Side-chain recognition in a minibinder for a carboxypeptidase regulatory-like domain

The target is a carboxypeptidase regulatory-like domain-containing protein from Anatilimnocola.

Target sequence: MHRSIHSGRLGWFALACISGLAGCSSDVHPVEGLVVWKDNQQPASELAGSLIQFELPDLDMSSRGQIKADGSFQLTTHQQNDGAPLGEHIVLIIEVGRQSINGGSQLAPGKIDTRYASPRTTDLKVTVTPGKNQPQLEVERFKL

Starting minibinder: MNIYLQPLSDDRFKLIIFSPDETLSLVEVTLTREELLSFGDMSYEEIIEFLKEKGVDISEYAENGDGENGAVYDKENNRLSLRIDGKVSSTYVQ

Here is the predicted structure of the unmutated complex.
């Protein structure tokens, strides 16, 4: 029979066939992350209710989650908690508003550095890869 | 509902209006600073109609519709604050 049982040589044919799918995987991959304070490495529980958003600059796509009381978050793009597309995302955190404890119409000061709220100023980045992604984001506290 | 005010530039802001469940915003709209500040002169119903003209309908997410509305620019802190039906958000502008 066949030198095609030189199937060892078919390594590159098999690689070619396999590689035909390796770069064309599914749109989104799970992202289940944690936000911590840089100064003490504790979960950023003070940010509960705040919006976290992953953006791909080139694709105008957003993946969003809400920071939970334990500092964790899960991202949604198309269906609840399905994750985010592959690639390097910029990360935004938009803080939920709170009334001042001194009452009246004044809002409480923010708790997180303001640079994370705008795509122009955020320095947070996360690379989403195939499979389950569990990034830990270190953030700095509000500074005036 | 929660509101979130995201600065995009000196004069453009994304208003994100979020239902009470854990899913992402149902609604977002980009507004100028002038448009946001105009909410301070509007009733809740006028804000609803303004947003409808922008293609955004928040009427099903209102809790009671009689909460306070307002928008103010705090020049000392460079902070833009927004209140819609008692829900608050702010952002520091620089």
């Amino acid at each position: 029979m066949h030198r095609s049982i030189h199937s060892g040589r078919l390594g590159w044919f098999a690689l070619a066939c396999i590689s035909g799918l390796a770069g064309c995987s599914s749109d989104v991959h799970p992202v289940e992350g944690l936000v911590v304070w840089k100064d003490n490495q504790q979960p950023a529980s003070e940010l509960a209710g705040s919006l976290i958003q992953f953006e791909l600059p080139d694709l105008d796509m957003s993946s969003r989650g809400q920071i939970k009381a334990d500092g964790s978050f899960q991202l949604t793009t198309h269906q609840q908690n399905d994750g985010a597309p592959l690639g390097e995302h910029i990360v935004l955190i938009i803080e939920v508003g709170r009334q001042s404890i001194n009452g009246g119409s004044q809002l409480a000061p923010g708790k997180i550095d303001t640079r994370y709220a705008s795509p122009r100023t955020t320095d947070l980045k996360v690379t989403v890869t195939p499979g389950k992604n569990q990034p830990q984001l270190e953030v700095e506290r509000f500074k005036l | 509902m929660n509101i979130y005010l995201q600065p995009l530039s000196d004069d453009r802001f994304k208003l994100i209006i979020f239902s009470p469940d854990e899913t992402l915003s149902l609604v977002e709209v980009t507004l100028t600073r002038e448009e946001l500040l105009s909410f301070g002169d509007m009733s809740y119903e006028e804000i609803i109609e303004f947003l409808k003209e922008k293609g955004v309908d928040i009427s099903e997410y209102a809790e009671n519709g009689d909460g306070e509305n307002g928008a103010v620019y705090d020049k000392e802190n460079n902070r833009l604050s927004l209140r819609i039906d008692g829900k608050v958000s702010s952002t520091y502008v620089q």

None of these binders has been made or assayed, and all structures and binding effects are computed predictions.

Candidate 1 applies D10->P, R79->Y and V88->I to the starting design, the current lead, and scores far below it. In the lead, binder R79, on strand 5, hydrogen-bonds to the backbone of target L107 and A108, while V88, on strand 6, rests against target G97, R98 and L107. Loop residue D10 only grazes target R120. The variant cannot be placed reliably, so its contacts are unknown, but tyrosine probably cannot reproduce arginine's backbone bonds.

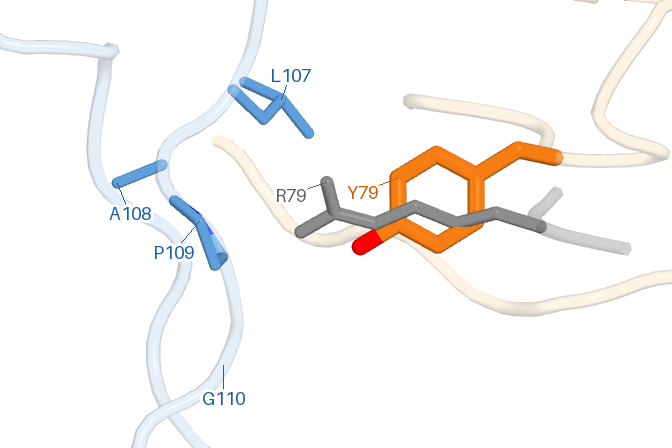
R79->Y overlaid on the lead's pose near target L107, A108, P109 and G110, with the old side chain gray, the new one orange and target residues blue. Only one of the repeated predictions is pictured each time, with dashes for its possible hydrogen bonds; some don't hold up in repeat predictions, and the text doesn't count them.

Candidate 2 combines D10->N with R79->L, and the predicted effect is strongly negative, with no dependable binding geometry. Asparagine removes a charge at the interface edge, and leucine has no side-chain donor for the target backbone. The latter seems the greater loss, though the two are not separated.

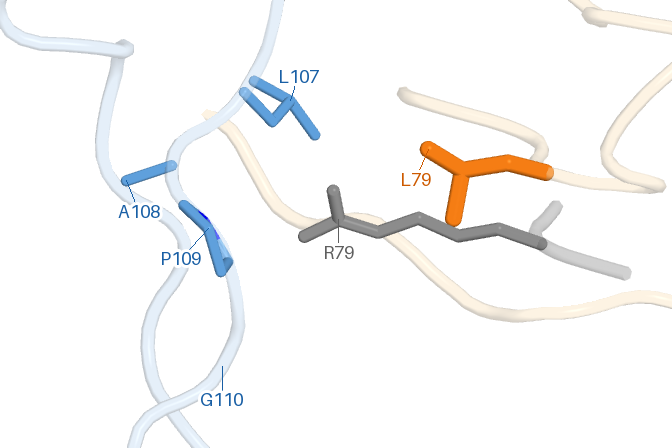
R79->L overlaid on the lead's pose beside target L107, A108, P109 and G110.

With S9->L, E28->D and S89->V, candidate 3 scores well below the lead and has no trustworthy docked structure. Binder S9 only brushes target R120, and S89 brushes E95, G97 and L107. Binder E28, on strand 3, forms a salt bridge with target R64. Aspartate keeps the charge but is a carbon shorter and may not reach.

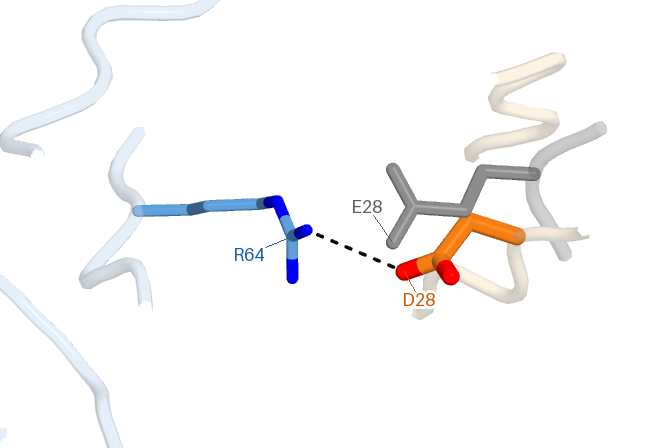
E28->D beside target R64.

Candidate 4 carries N2->S, E22->Y and R79->Q, for a large negative predicted effect and an uncertain placement. Binder N2 lightly touches target G49, Q66 and V96, and loop residue E22 has no stable partner. Suspicion therefore falls on position 79, where glutamine can donate hydrogen bonds but lacks arginine's length and charge.

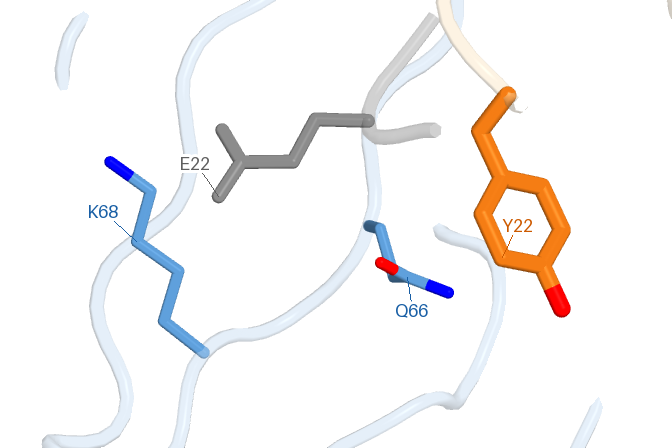
E22->Y overlaid on the lead's pose near target Q66 and K68.

Q6->Y and S25->Q put candidate 5 far below the lead, again without a credible complex. Binder Q6, on strand 1, lies against I94 on a target strand, whereas loop residue S25 makes no lasting contact. A rigid ring may be too bulky for the space that flexible glutamine occupies.

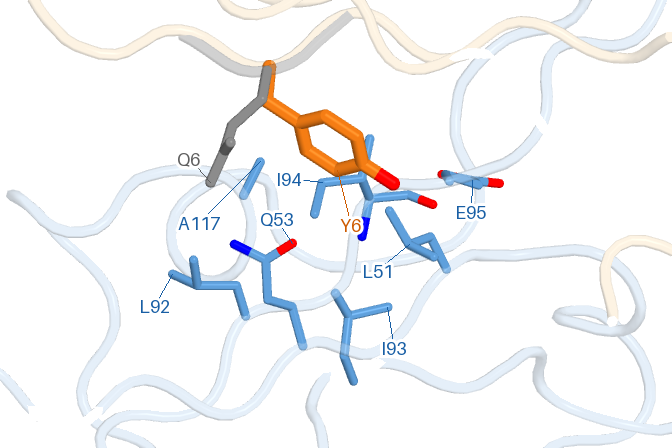
Q6->Y overlaid on the lead's pose among target L51, Q53, L92, I94 and A117.

For candidate 6, with Q6->F, D10->W and E28->Y, the predicted effect is sharply negative and the binding mode unresolved. An aromatic ring again replaces the glutamine beside target I94, tryptophan enlarges a peripheral loop residue, and the acid paired with target R64 disappears. Any of these could contribute.

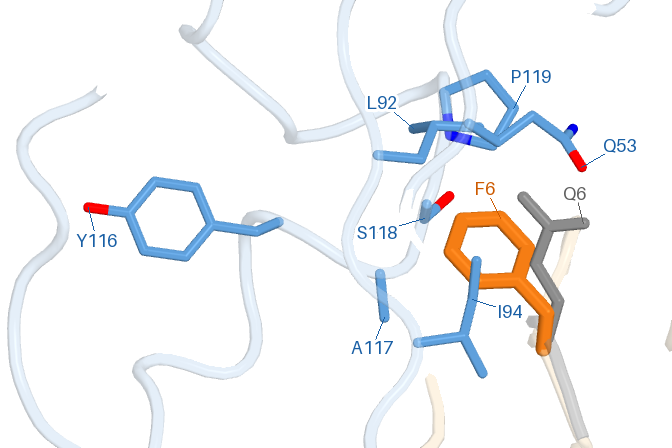
Q6->F overlaid on the lead's pose near target Q53, L92, I94, A117 and S118.

Candidate 7 introduces L5->N and S81->K and scores far lower than the lead, with no reliable position on the target. Binder L5, on strand 1, only skims target I94, and S81, on strand 5, skims L107. Such slight contacts do not explain the result, although asparagine is generally a poor strand former.

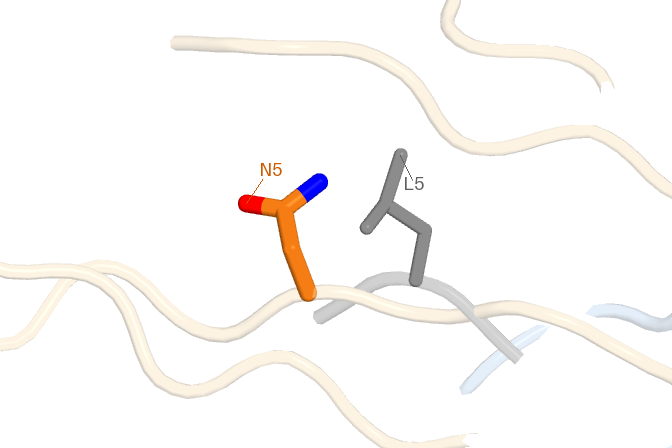
L5->N overlaid on the lead's pose, with no target residue near enough to draw.

Candidate 8 pairs L5->M with V88->L and scores above the lead. Binder M5 grazes target I94 as leucine did, and L88 keeps valine's partners, target G97, R98 and L107. The longer leucine may fit this loop surface more snugly, but the contacts are unchanged and neither mutation is isolated. Both are carried forward in the current lead.

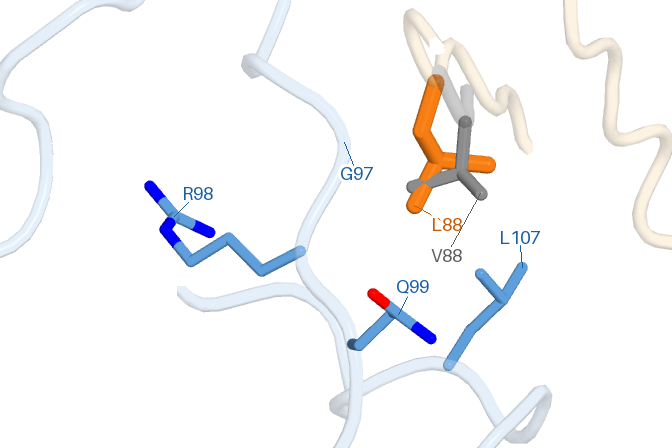
V88->L against target G97, R98, Q99 and L107.

Candidate 9 adds Y4->F and R79->Q, and the predicted effect is strongly negative. In the lead, binder Y4, on strand 1, nestles against target S50, L51, I94 and V96 and hydrogen-bonds to Q66 and the G49 backbone. Phenylalanine keeps the packing but loses both bonds. Binder R79 lies along target L107 and bonds to the A108 backbone, whereas Q79 merely brushes L107. Binder Q6 gains a hydrogen bond to target Q53 and a contact with L92, evidently too little to compensate.

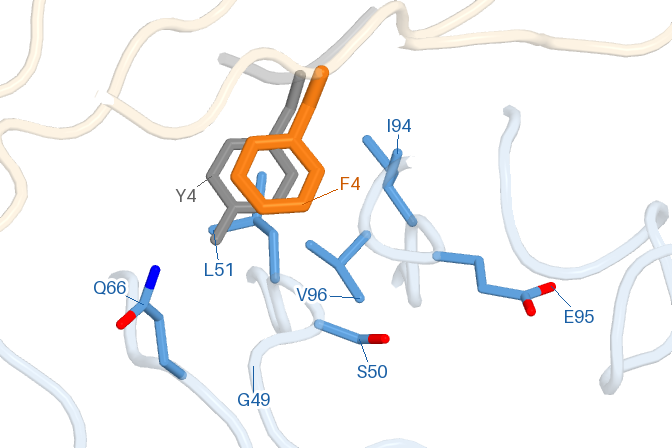
Y4->F among target G49, S50, L51, Q66, I94 and V96.

Candidate 10, bearing Y4->F and L26->T, scores far below the lead and cannot be docked with confidence. Besides removing the hydroxyl at position 4, it replaces a strand 3 leucine that leans on target R64. Arginine's long hydrocarbon stem is a useful packing surface, which small, polar threonine probably covers poorly.

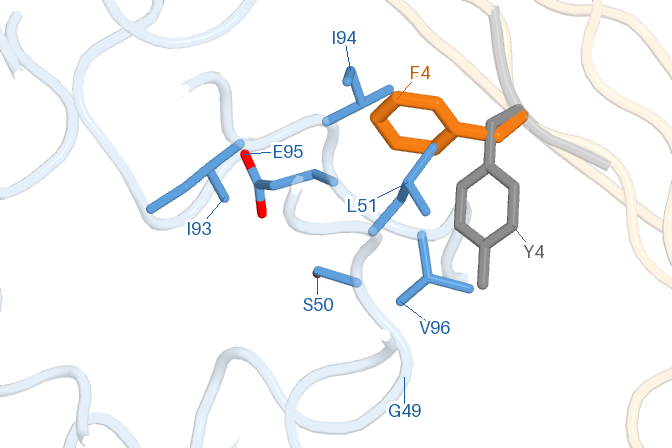
Y4->F overlaid on the lead's pose near target G49, S50, L51, I94 and V96.

L8->M, L26->I and E28->M give candidate 11 a large negative predicted effect and no well-defined complex. Binder loop residue L8 normally sits against target P119. The other two mutations both affect partners of target R64: isoleucine branches closer to the backbone than leucine, and methionine cannot form a salt bridge. Disturbing both may leave that arginine poorly accommodated.

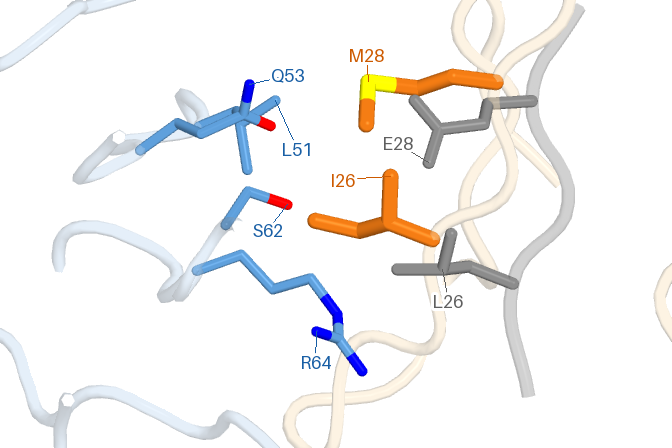
L26->I and E28->M near target L51, Q53, S62 and R64.

Candidate 12, with N2->A, L8->V and E28->D, also falls far below the lead, its placement in doubt. Binder N2 has only a glancing contact with target Q66. Valine and aspartate preserve the chemical character of their positions but shorten the reach toward target P119 and R64, respectively, which may matter as much.

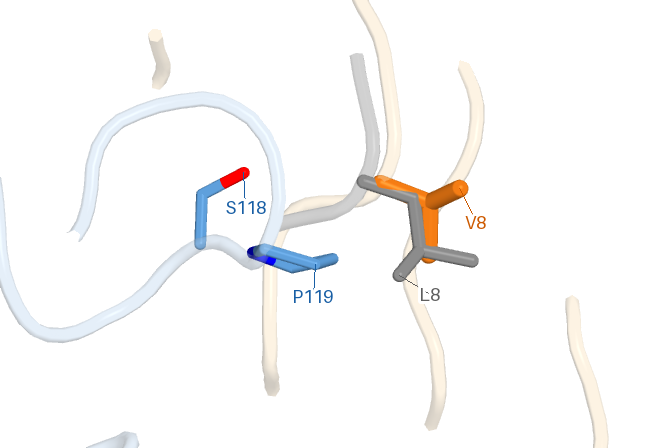
L8->V overlaid on the lead's pose beside target S118 and P119.

In candidate 13, R79->Q and S89->A have a strongly negative predicted effect, and no convincing arrangement emerges. Binder S89, on strand 6, scarcely reaches target G97. Losing the arginine that engages target L107 and A108 is the likelier cause.

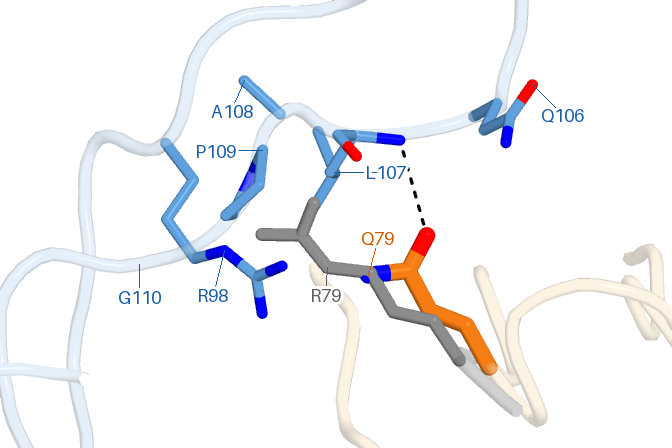
R79->Q near target R98, L107, A108, P109 and G110.

Candidate 14 makes the mutations S9->A and S81->Q and scores well below the lead, without a reliable bound model. The two binder serines make only marginal contact, with target R120 and L107 respectively, so the contacts offer no clear explanation. Both candidates that enlarge S81 fare poorly, hinting at limited room there.

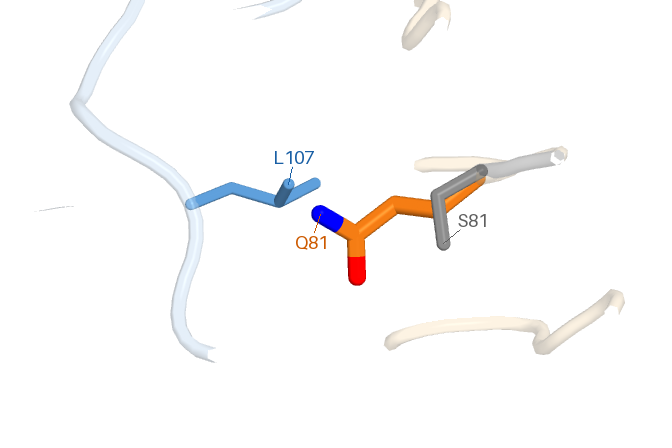
S81->Q overlaid on the lead's pose beside target L107.

Candidate 15 brings together Y4->F, S19->A and T23->V, and the predicted effect is positive. Binder F4 again gives up the bonds to target G49 and Q66 while staying against S50, L51, I94 and V96, and binder Q6 again gains a bond to target Q53. Loop position 19 has no steady contact before or after. In the same loop, T23 only brushed target Q80, whereas V23 settles against T76, perhaps helped by exchanging a hydroxyl for a methyl group.

No single mutation can take the credit, but the hydroxyl of Y4 is dispensable here, which points toward R79->Q and L26->T in candidates 9 and 10. All three mutations join the current lead.

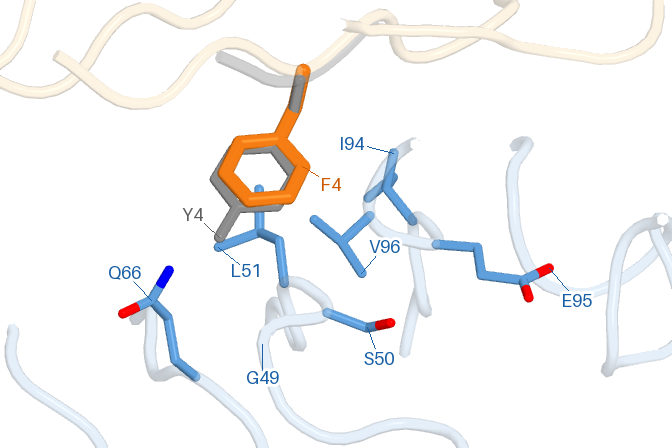
Y4->F beside target G49, S50, L51, Q66, I94 and V96.

Candidate 16, carrying N69->S and R79->Q, scores far below this lead. Binder loop position 69 has no steady target contact in either form. Q79 still lies on target L107 but trades the A108 backbone bond for one to R98. Binder Y92 gains contact with target R98, while L88 loses G97 and L107, and binder Q94 loses its bond to target S118. This is the clearest suggestion that R79 helps hold the surrounding interface in place.

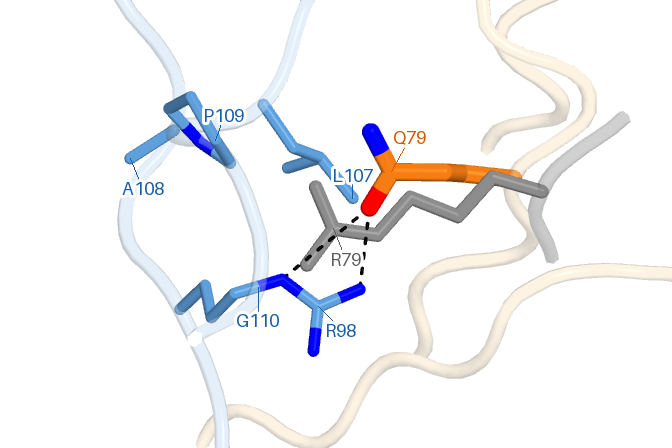
R79->Q among target R98, L107, A108, P109 and G110.

With S25->D and L80->I, candidate 17 scores about level with the lead. Neither binder position, one in a loop and one on strand 5, holds a target contact before or after. Elsewhere, binder Q6 switches its hydrogen bond from target Q53 to the A117 backbone, V23 meets target R64, and S81 closes on L107. These shifts bring no net predicted gain, and the mutations are not kept.

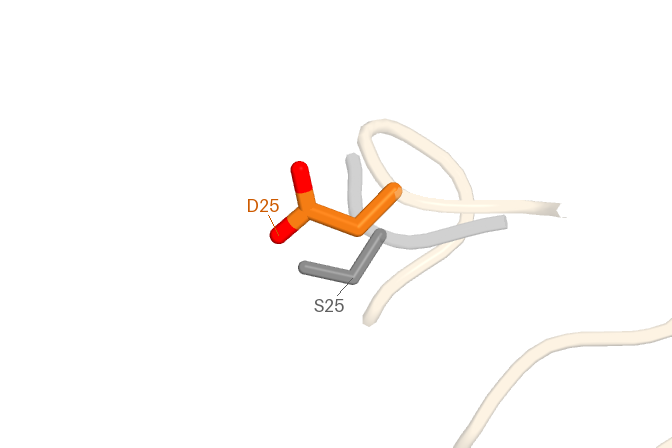
S25->D, with no target residue close enough to show.

Candidate 18 combines L8->Q, V23->H and R79->Y, with a strongly negative predicted effect and no secure placement. More polar side chains replace the hydrophobic ones that meet target P119 and T76, and the arginine bonded to the A108 backbone is removed. Three established contacts are at stake, so the loss cannot be apportioned.

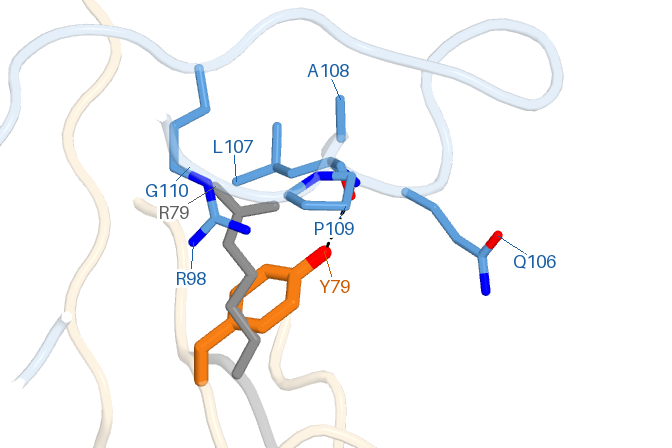
R79->Y near target R98, L107, A108, P109 and G110.

The best design overall is candidate 15, which differs from the start by Y4->F, L5->M, S19->A, T23->V and V88->L. It scores far above the starting design, and its interface is predicted with confidence.

Final sequence: MNIFMQPLSDDRFKLIIFAPDEVLSLVEVTLTREELLSFGDMSYEEIIEFLKEKGVDISEYAENGDGENGAVYDKENNRLSLRIDGKLSSTYVQ

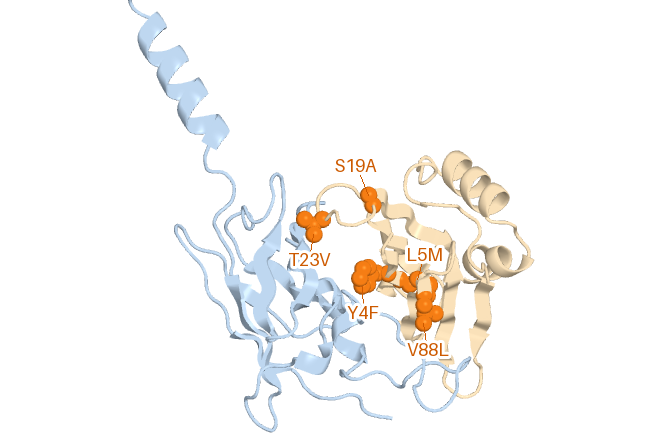
The final complex, with the target pale blue, the binder pale orange and side chains that differ from the start as orange spheres.

The predictions favor hydrophobic cover for the target's strands: an aromatic ring at binder position 4 against S50, L51, I94 and V96, and F18 against L51 and R64. Between these partners and target Q53, glutamine at position 6 offers both packing and a hydrogen bond, and designs with aromatic rings there fare poorly. Target R64 is best served by leucine at position 26 and a full-length glutamate at 28. Binder K14 remains close to that like charge, and no candidate tests it.

Around the target's loops, the predictions most consistently favor arginine at binder position 79, lying on L107 and bonding to the A108 backbone. Every candidate with tyrosine, leucine or glutamine there scores far lower, though always with other mutations present. The best design also places nonpolar residues at binder 88 against target G97, R98 and L107, at 8 against P119, at 23 against T76, and at 24 against T76, H78, Q79 and Q80. Binder P7, Y92 and Q94, never varied, add hydrogen bonds to target S118, G110 and R120.

The changes to avoid, by these predictions, are replacing binder R79, shortening or neutralizing E28, substituting L8 or L26, and enlarging Q6 or S81. The computed gains come from modest mutations, mostly toward nonpolar side chains, that leave those residues intact.